Editing a minibinder against a DUF1573 domain-containing protein

The target is a DUF1573 domain-containing protein from Bacteroidota.

Target sequence: MKKLLFILLTFISISFTAYSQEEIKTNKENKELPEIFFEKTVHDYGTIKYESDGTCEFTFKNTGKEPLLLTQVQASCGCTTPTWPKEPVKPGETGTIVVKYNTKIPGVFSKSVRVYSNAKTNLVTLTIKGSVENKVN

Starting binder, the first reference: SSEELRRRIRRRLRRRLRREQRILIQQMLTVMTLMIQTMMFFGPGEGEGLMRFLMRMMMRLMREYMQNARVLRQL

Modelled complex:
Amino acid sequence: MKKLLFILLTFISISFTAYSQEEIKTNKENKELPEIFFEKTVHDYGTIKYESDGTCEFTFKNTGKEPLLLTQVQASCGCTTPTWPKEPVKPGETGTIVVKYNTKIPGVFSKSVRVYSNAKTNLVTLTIKGSVENKVN
Amino acid sequence: SSEELRRRIRRRLRRRLRREQRILIQQMLTVMTLMIQTMMFFGPGEGEGLMRFLMRMMMRLMREYMQNARVLRQL
């Protein structure tokens, strides 16, 4: 008796979850959403000198059929400053996210940059890493 | 214009994410119900594999919900 009720309630719950998952999947597929593609998502500066140029670039492409809008780009710390295109990127076109690390902070670092957009994959995490040498003299 | 296109894109994204949030809440409630049923139906030491699976599913759902919520706060 109790096992049959448990099985029935579990089946009902699983069925409801299955319907909900199908609705989400169908909506994403039917809207032909933009999509964001990065050839690389990790930049390794290696070992760099104190106060050297900490700038790197992450190029992305809109591989979807609708305009791609970057809604926010956030770094994990104030030591890292991203710059990104504020205008929508047309289908098939590319854009560049410029990231600058503060190389007045010596030591090993690994920092993330979160890229939010209207793409199907609406969050992409970029990583910069490396080591800044201590100040000399 | 570009500003009108940006506004339209943001509005459509907001609607999409709000719909996804409602579905995610329903799924989390379902998983919570299954976890409670597992605790009530199986005795101590039983159903731990199922419980572990359900907890992982709950964590995935919560992660998706929080990601959507972060995007919504920025819109």
């Amino acid at each position: 008796m109790k096992k049959l009720l448990f099985i029935l309630l579990t089946f009902i719950s699983i069925s409801f979850t299955a319907y909900s998952q199908e609705e989400i999947k169908t909506n994403k597929e039917n809207k032909e959403l933009p999509e964001i593609f990065f050839e690389k998502t990790v930049h390794d500066y290696g070992t760099i000198k104190y106060e050297s140029d900490g700038t790197c670039e992450f190029t992305f492409k809109n591989t979807g059929k609708e305009p791609l809008l970057l809604t926010q780009v956030q770094a994990s710390c104030g030591c890292t400053t991203p710059t990104w295109p504020k205008e929508p990127v047309k289908p098939g076109e590319t854009g560049t996210i410029v990231v600058k690390y503060n190389t007045k902070i010596p030591g090993v670092f690994s920092k993330s940059v979160r890229v939010y957009s209207n793409a199907k994959t609406n969050l992409v995490t970029l990583t910069i890493k490396g080591s800044v040498e201590n100040k000399v003299n | 214009s570009s500003e009108e296109l940006r506004r339209r894109i943001r509005r459509r994204l907001r609607r999409r994410l709000r719909r996804e949030q409602r579905i995610l809440i329903q799924q989390m409630l379902t998983v919570m119900t299954l976890m409670i049923q597992t605790m009530m139906f199986f005795g101590p030491g039983e159903g731990e594999g199922l419980m572990r699976f359900l907890m992982r599913m709950m964590m995935r759902l919560m992660r998706e919900y929080m990601q959507n919520a972060r995007v919504l706060r920025q819109l």

All structures and binding changes here are computed from modelled interfaces, not measured.

Problem. What does I23V + M40I do in the binder's first helix?

Solution. Predicted binding is essentially unchanged, and the reference stays. The smaller Val23 keeps the target's Ile24 but gives up Ser20 and Glu23, suggesting those two contacts matter little. Neither Met40 nor Ile40 engages the target consistently.

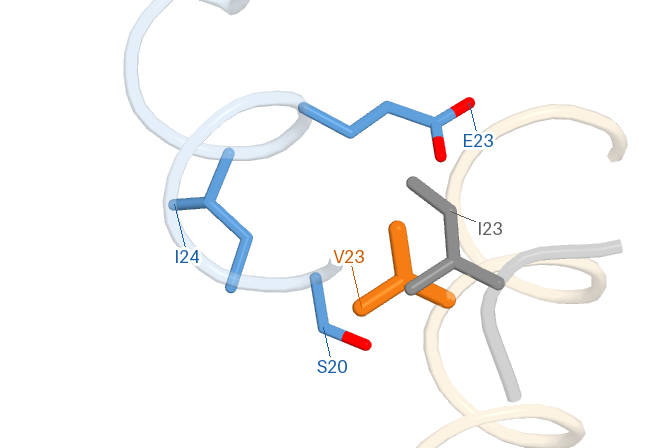
I23V beside target Ser20, Glu23 and Ile24, with the old side chain gray, the new one orange and target residues blue. Throughout, dashed lines are the polar contacts of just the one model drawn; some don't hold up in repeat predictions, and the text doesn't count them.

Problem. How does Q67Y + V71H, in the second helix, compare?

Solution. This step is predicted to improve binding and becomes the reference. Tyr67 rests against target Leu123, as glutamine did. His71 keeps valine's contact with target Tyr116 and adds a hydrogen bond to target Thr71. A broader surface and a new polar link may both help.

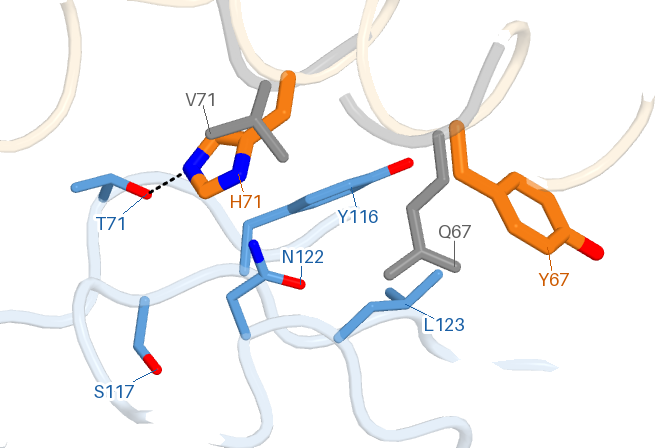
V71H and Q67Y with target Thr71, Tyr116, Ser117, Asn122 and Leu123.

Problem. What follows from Q27D + F41L in the first helix?

Solution. The pair is computed to be neutral and is set aside. Gln27 only grazed the target, so aspartate has little to lose. Leu41 trades phenylalanine's contacts with target Lys3 and Phe6 for a brush with Leu4, so the ring seems dispensable.

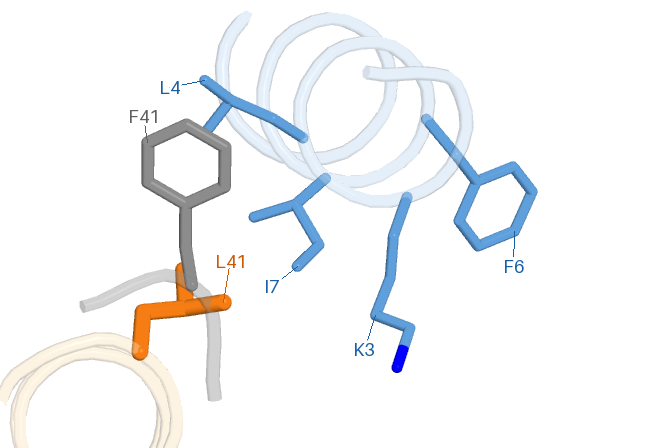
F41L near target Lys3, Leu4, Phe6 and Ile7.

Problem. Does R6P + Q74M, with an edit in each helix, change anything?

Solution. Predicted binding holds level, so the reference stands. Pro6 still meets target Leu69 and Pro88 but loses arginine's salt bridge to Glu87. Met74 keeps target Gln72 and exchanges a hydrogen bond to target Gln74 for contact with that residue and Tyr116. Gains and losses may cancel.

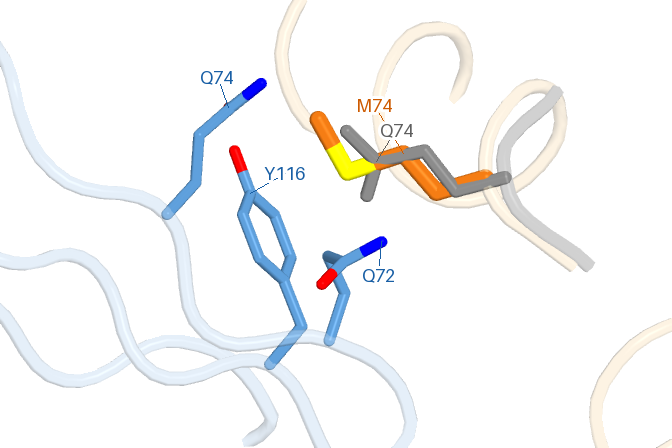
Q74M with target Gln72, Gln74 and Tyr116.

Problem. How does the first helix take L34M + F41N?

Solution. The result is a poorer predicted binder and is dropped. Met34 leaves leucine's place against target Thr10 and Ser13 for Ile14, Asn41 disengages, and binder Gln26 and Thr30 lose their contacts too. Since Leu41 was tolerated, displacing Leu34 is a plausible cause, though a polar residue at 41 could contribute.

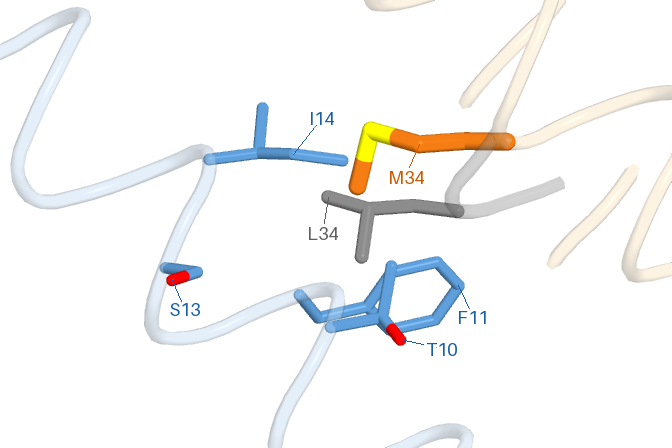
L34M with target Thr10, Phe11, Ser13 and Ile14.

Problem. What happens with L34K + L75K, the latter at the binder's tail?

Solution. This step is predicted to diminish binding sharply and is discarded. The binder shifts position, Lys34 lets go of target Thr10 and Ser13, and Lys75 only skims target Thr71, where leucine rested. Charged side chains probably suit these uncharged patches badly.

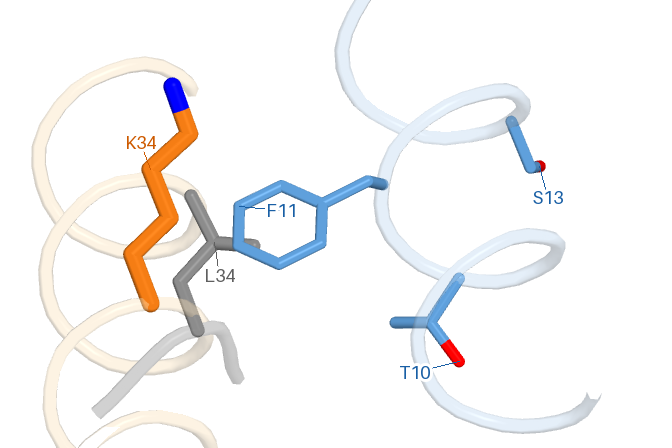
L34K near target Thr10, Phe11 and Ser13.

Problem. What is the effect of R19H + H71N, spanning both helices?

Solution. It is computed to be unfavorable, and the reference remains. His19 removes a likely repulsion between arginine and target Lys31 but finds no partner. Asn71 retains target Tyr116 without histidine's hydrogen bond to Thr71. That loss may matter, as may the loss of bonds from binder Ser2 and Arg6 to target Glu87.

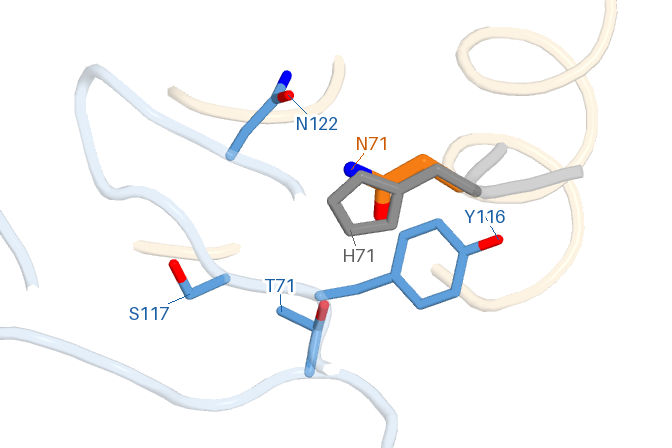
H71N with target Thr71, Tyr116, Ser117 and Asn122.

Problem. Where does I9L + Q26E, in the first helix, leave the design?

Solution. Predicted binding is about the same, and neither edit is kept. Leu9 holds target Leu69 and Pro88 while releasing Asn118, and Glu26 abandons glutamine's contact with target Phe16. Binder Arg16 loses its hydrogen bond to the backbone of target Lys120. None of these lost contacts appears essential.

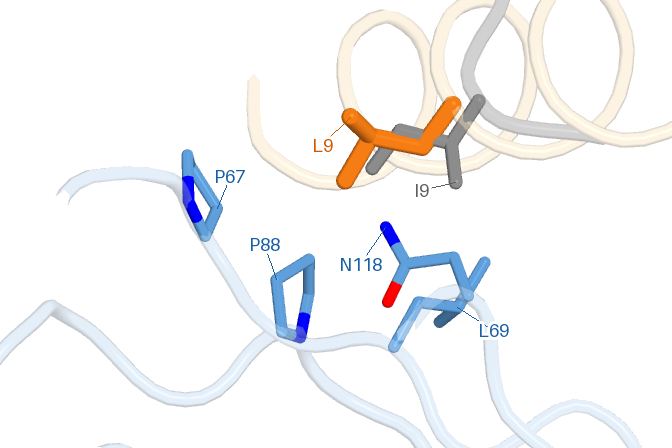
I9L among target Pro67, Leu69, Pro88 and Asn118.

Problem. What about Q37D in the first helix with H71Q in the second?

Solution. Q37D + H71Q is predicted to impair binding and is rejected. Gln37 lay against target Phe6 and Leu9 and hydrogen-bonded to Thr10, all of which the shorter, charged aspartate forfeits. Gln71 keeps target Tyr116 and swaps the Thr71 bond for bonds to Asn122 and the Ser117 backbone, which apparently do not compensate.

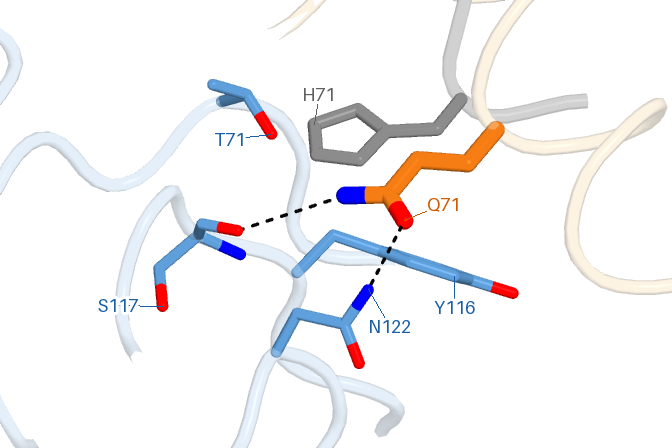
H71Q with target Thr71, Tyr116, Ser117 and Asn122.

Problem. How does T30Q + L34Q fare on neighboring turns of the first helix?

Solution. The design is predicted to bind much more weakly, so the reference stays. Gln30 moves from threonine's partner, target Ser13, to Phe16 and a hydrogen bond with Thr17. Gln34 keeps target Ser13 but loses Thr10. Every replacement of Leu34 has lost Thr10, suggesting that leucine's nonpolar shape matters here.

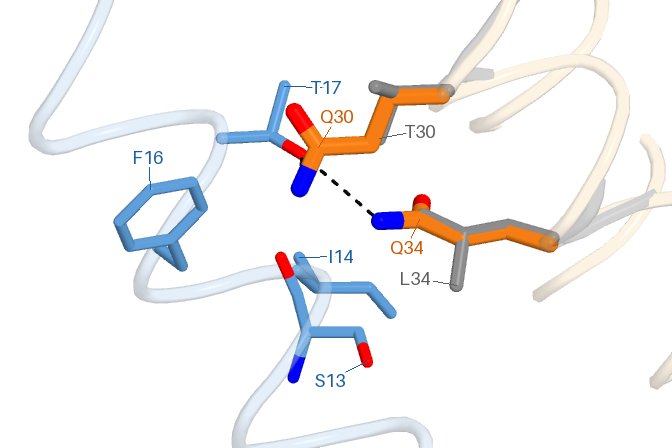
T30Q and L34Q with target Ser13, Ile14, Phe16 and Thr17, the old binder laid onto the new pose.

Problem. What does R19M + Q26R do along the first helix?

Solution. It makes no clear difference to predicted binding and is not adopted. Met19 touches target Asn27 and removes the positive charge near Lys31, while Arg26 meets target Phe16 as glutamine did. Position 26 has now tolerated either charge.

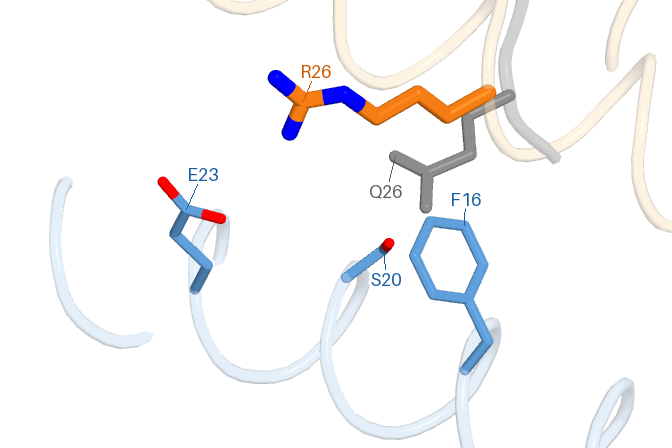
Q26R near target Phe16, Ser20 and Glu23.

Problem. What comes of I9F + Q37F, two aromatic edits in the first helix?

Solution. The pair is computed to be strongly unfavorable and is dropped. Phe9 keeps target Leu69 and Pro88 and swaps Asn118 for Pro67, while binder Arg6 loses Pro88, perhaps through crowding. Phe37 keeps target Phe6 but loses Leu9 and the Thr10 hydrogen bond. Either ring could be responsible.

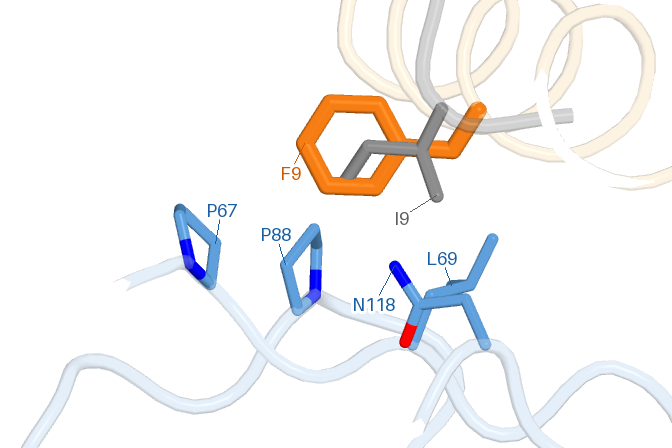
I9F among target Pro67, Leu69, Pro88 and Asn118.

Problem. How does L17K + L75E, in the first helix and tail, turn out?

Solution. It is predicted to bind more weakly, leaving the reference in place. Lys17, like leucine, only brushes target Asn122. Glu75 leaves target Thr71, and binder His71 loses its hydrogen bond to that residue. Both charges tried at 75 loosen the contact, suggesting a nonpolar preference.

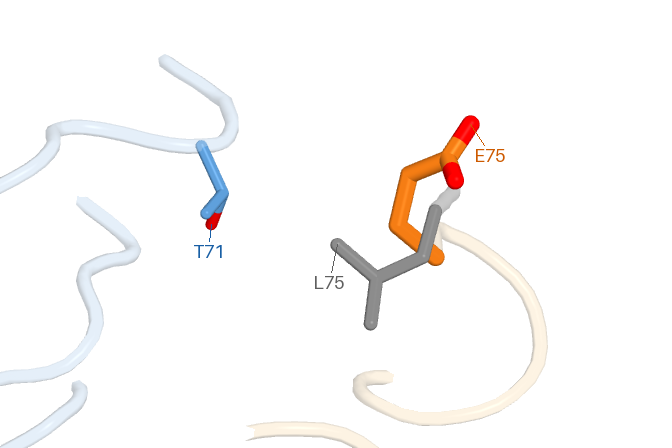
L75E near target Thr71.

Problem. What does L17V + E20I do midway along the first helix?

Solution. This step is predicted to impair binding and is set aside. Leu17 grazed target Asn122, and Glu20 grazed Lys28 and Asn122; neither replacement has a lasting contact. Such faint contacts explain little. Valine and isoleucine, which branch close to the backbone, may support the helix less well.

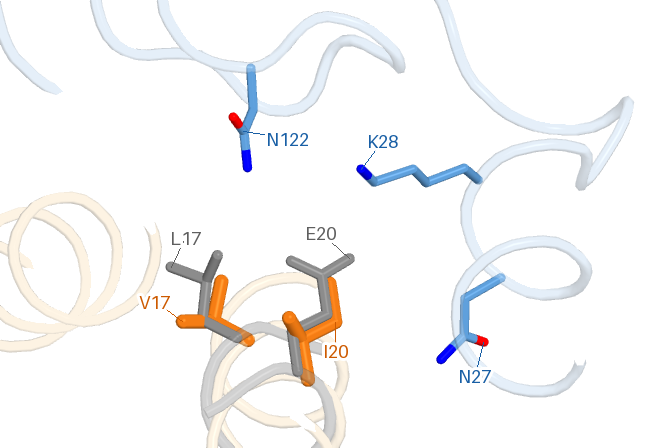
E20I and L17V near target Asn27, Lys28 and Asn122.

Problem. What is the outcome of I9V + L17G in the same helix?

Solution. It is a far poorer predicted binder and is discarded. The binder cannot be placed reliably, so its new contacts are unknown. Valine may underfill isoleucine's site against target Leu69, Pro88 and Asn118, and glycine may destabilize the helix.

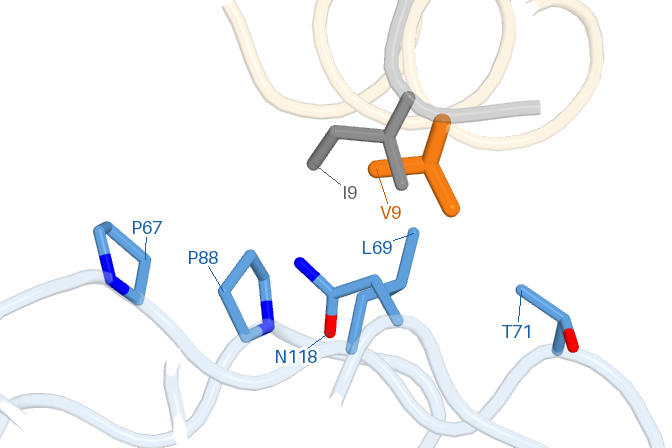
I9V with target Pro67, Leu69, Thr71, Pro88 and Asn118.

Problem. How does R10I + Q74Y, with an edit in each helix, compare?

Solution. It is predicted to boost binding and becomes the reference. Arg10 only skimmed target Leu69 and Thr71, whereas Ile10 settles against the nonpolar Leu69. Tyr74 keeps target Gln72 and the hydrogen bond to target Gln74, adding close contact with that glutamine and Tyr116. Met74 made similar contacts without the bond, so tyrosine may help by supplying both, though the gain cannot be assigned to either edit alone.

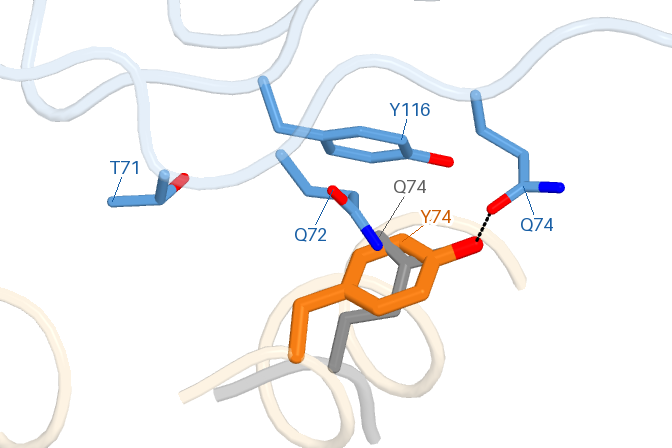
Q74Y with target Thr71, Gln72, Gln74 and Tyr116.

The best design carries R10I + Q67Y + V71H + Q74Y and is predicted to bind much more tightly than the start, with a confidently modelled interface.

Final binder: SSEELRRRIIRRLRRRLRREQRILIQQMLTVMTLMIQTMMFFGPGEGEGLMRFLMRMMMRLMREYMYNARHLRYL

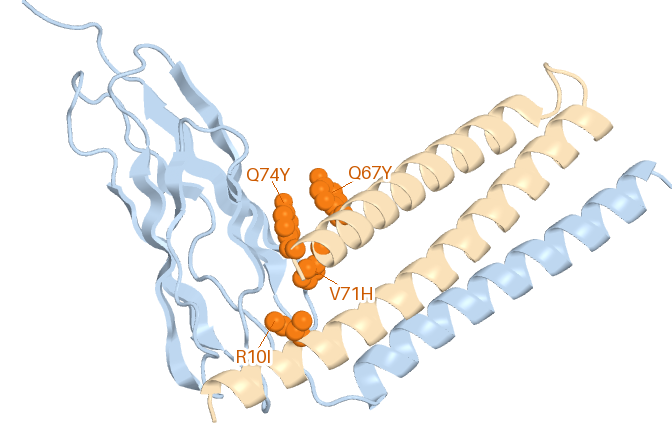
The final complex, with the target pale blue, the binder pale orange and side chains that differ from the start as orange spheres.

Because edits came in pairs, individual preferences are inferences. Along the target's helical stretch, the predictions favor binder Leu34 against Thr10 and Ser13, with Thr30 beside it and Gln37 reaching Phe6 and Leu9. Near target Leu69 and Pro88, they favor medium-sized aliphatic side chains: isoleucine or leucine at 9 and isoleucine at 10.

On the target's strands, the predictions favor rings that can also hydrogen-bond: binder Tyr67 by Arg114 and Leu123, His71 by Thr71 and Tyr116, and Tyr74 by Gln72, Gln74 and Tyr116. Binder positions 23, 26, 27 and 40 look permissive. The predictions argue against replacing Leu17, Leu34 or Gln37, placing a charge at 75, putting an amide at 71, or changing the size of residue 9.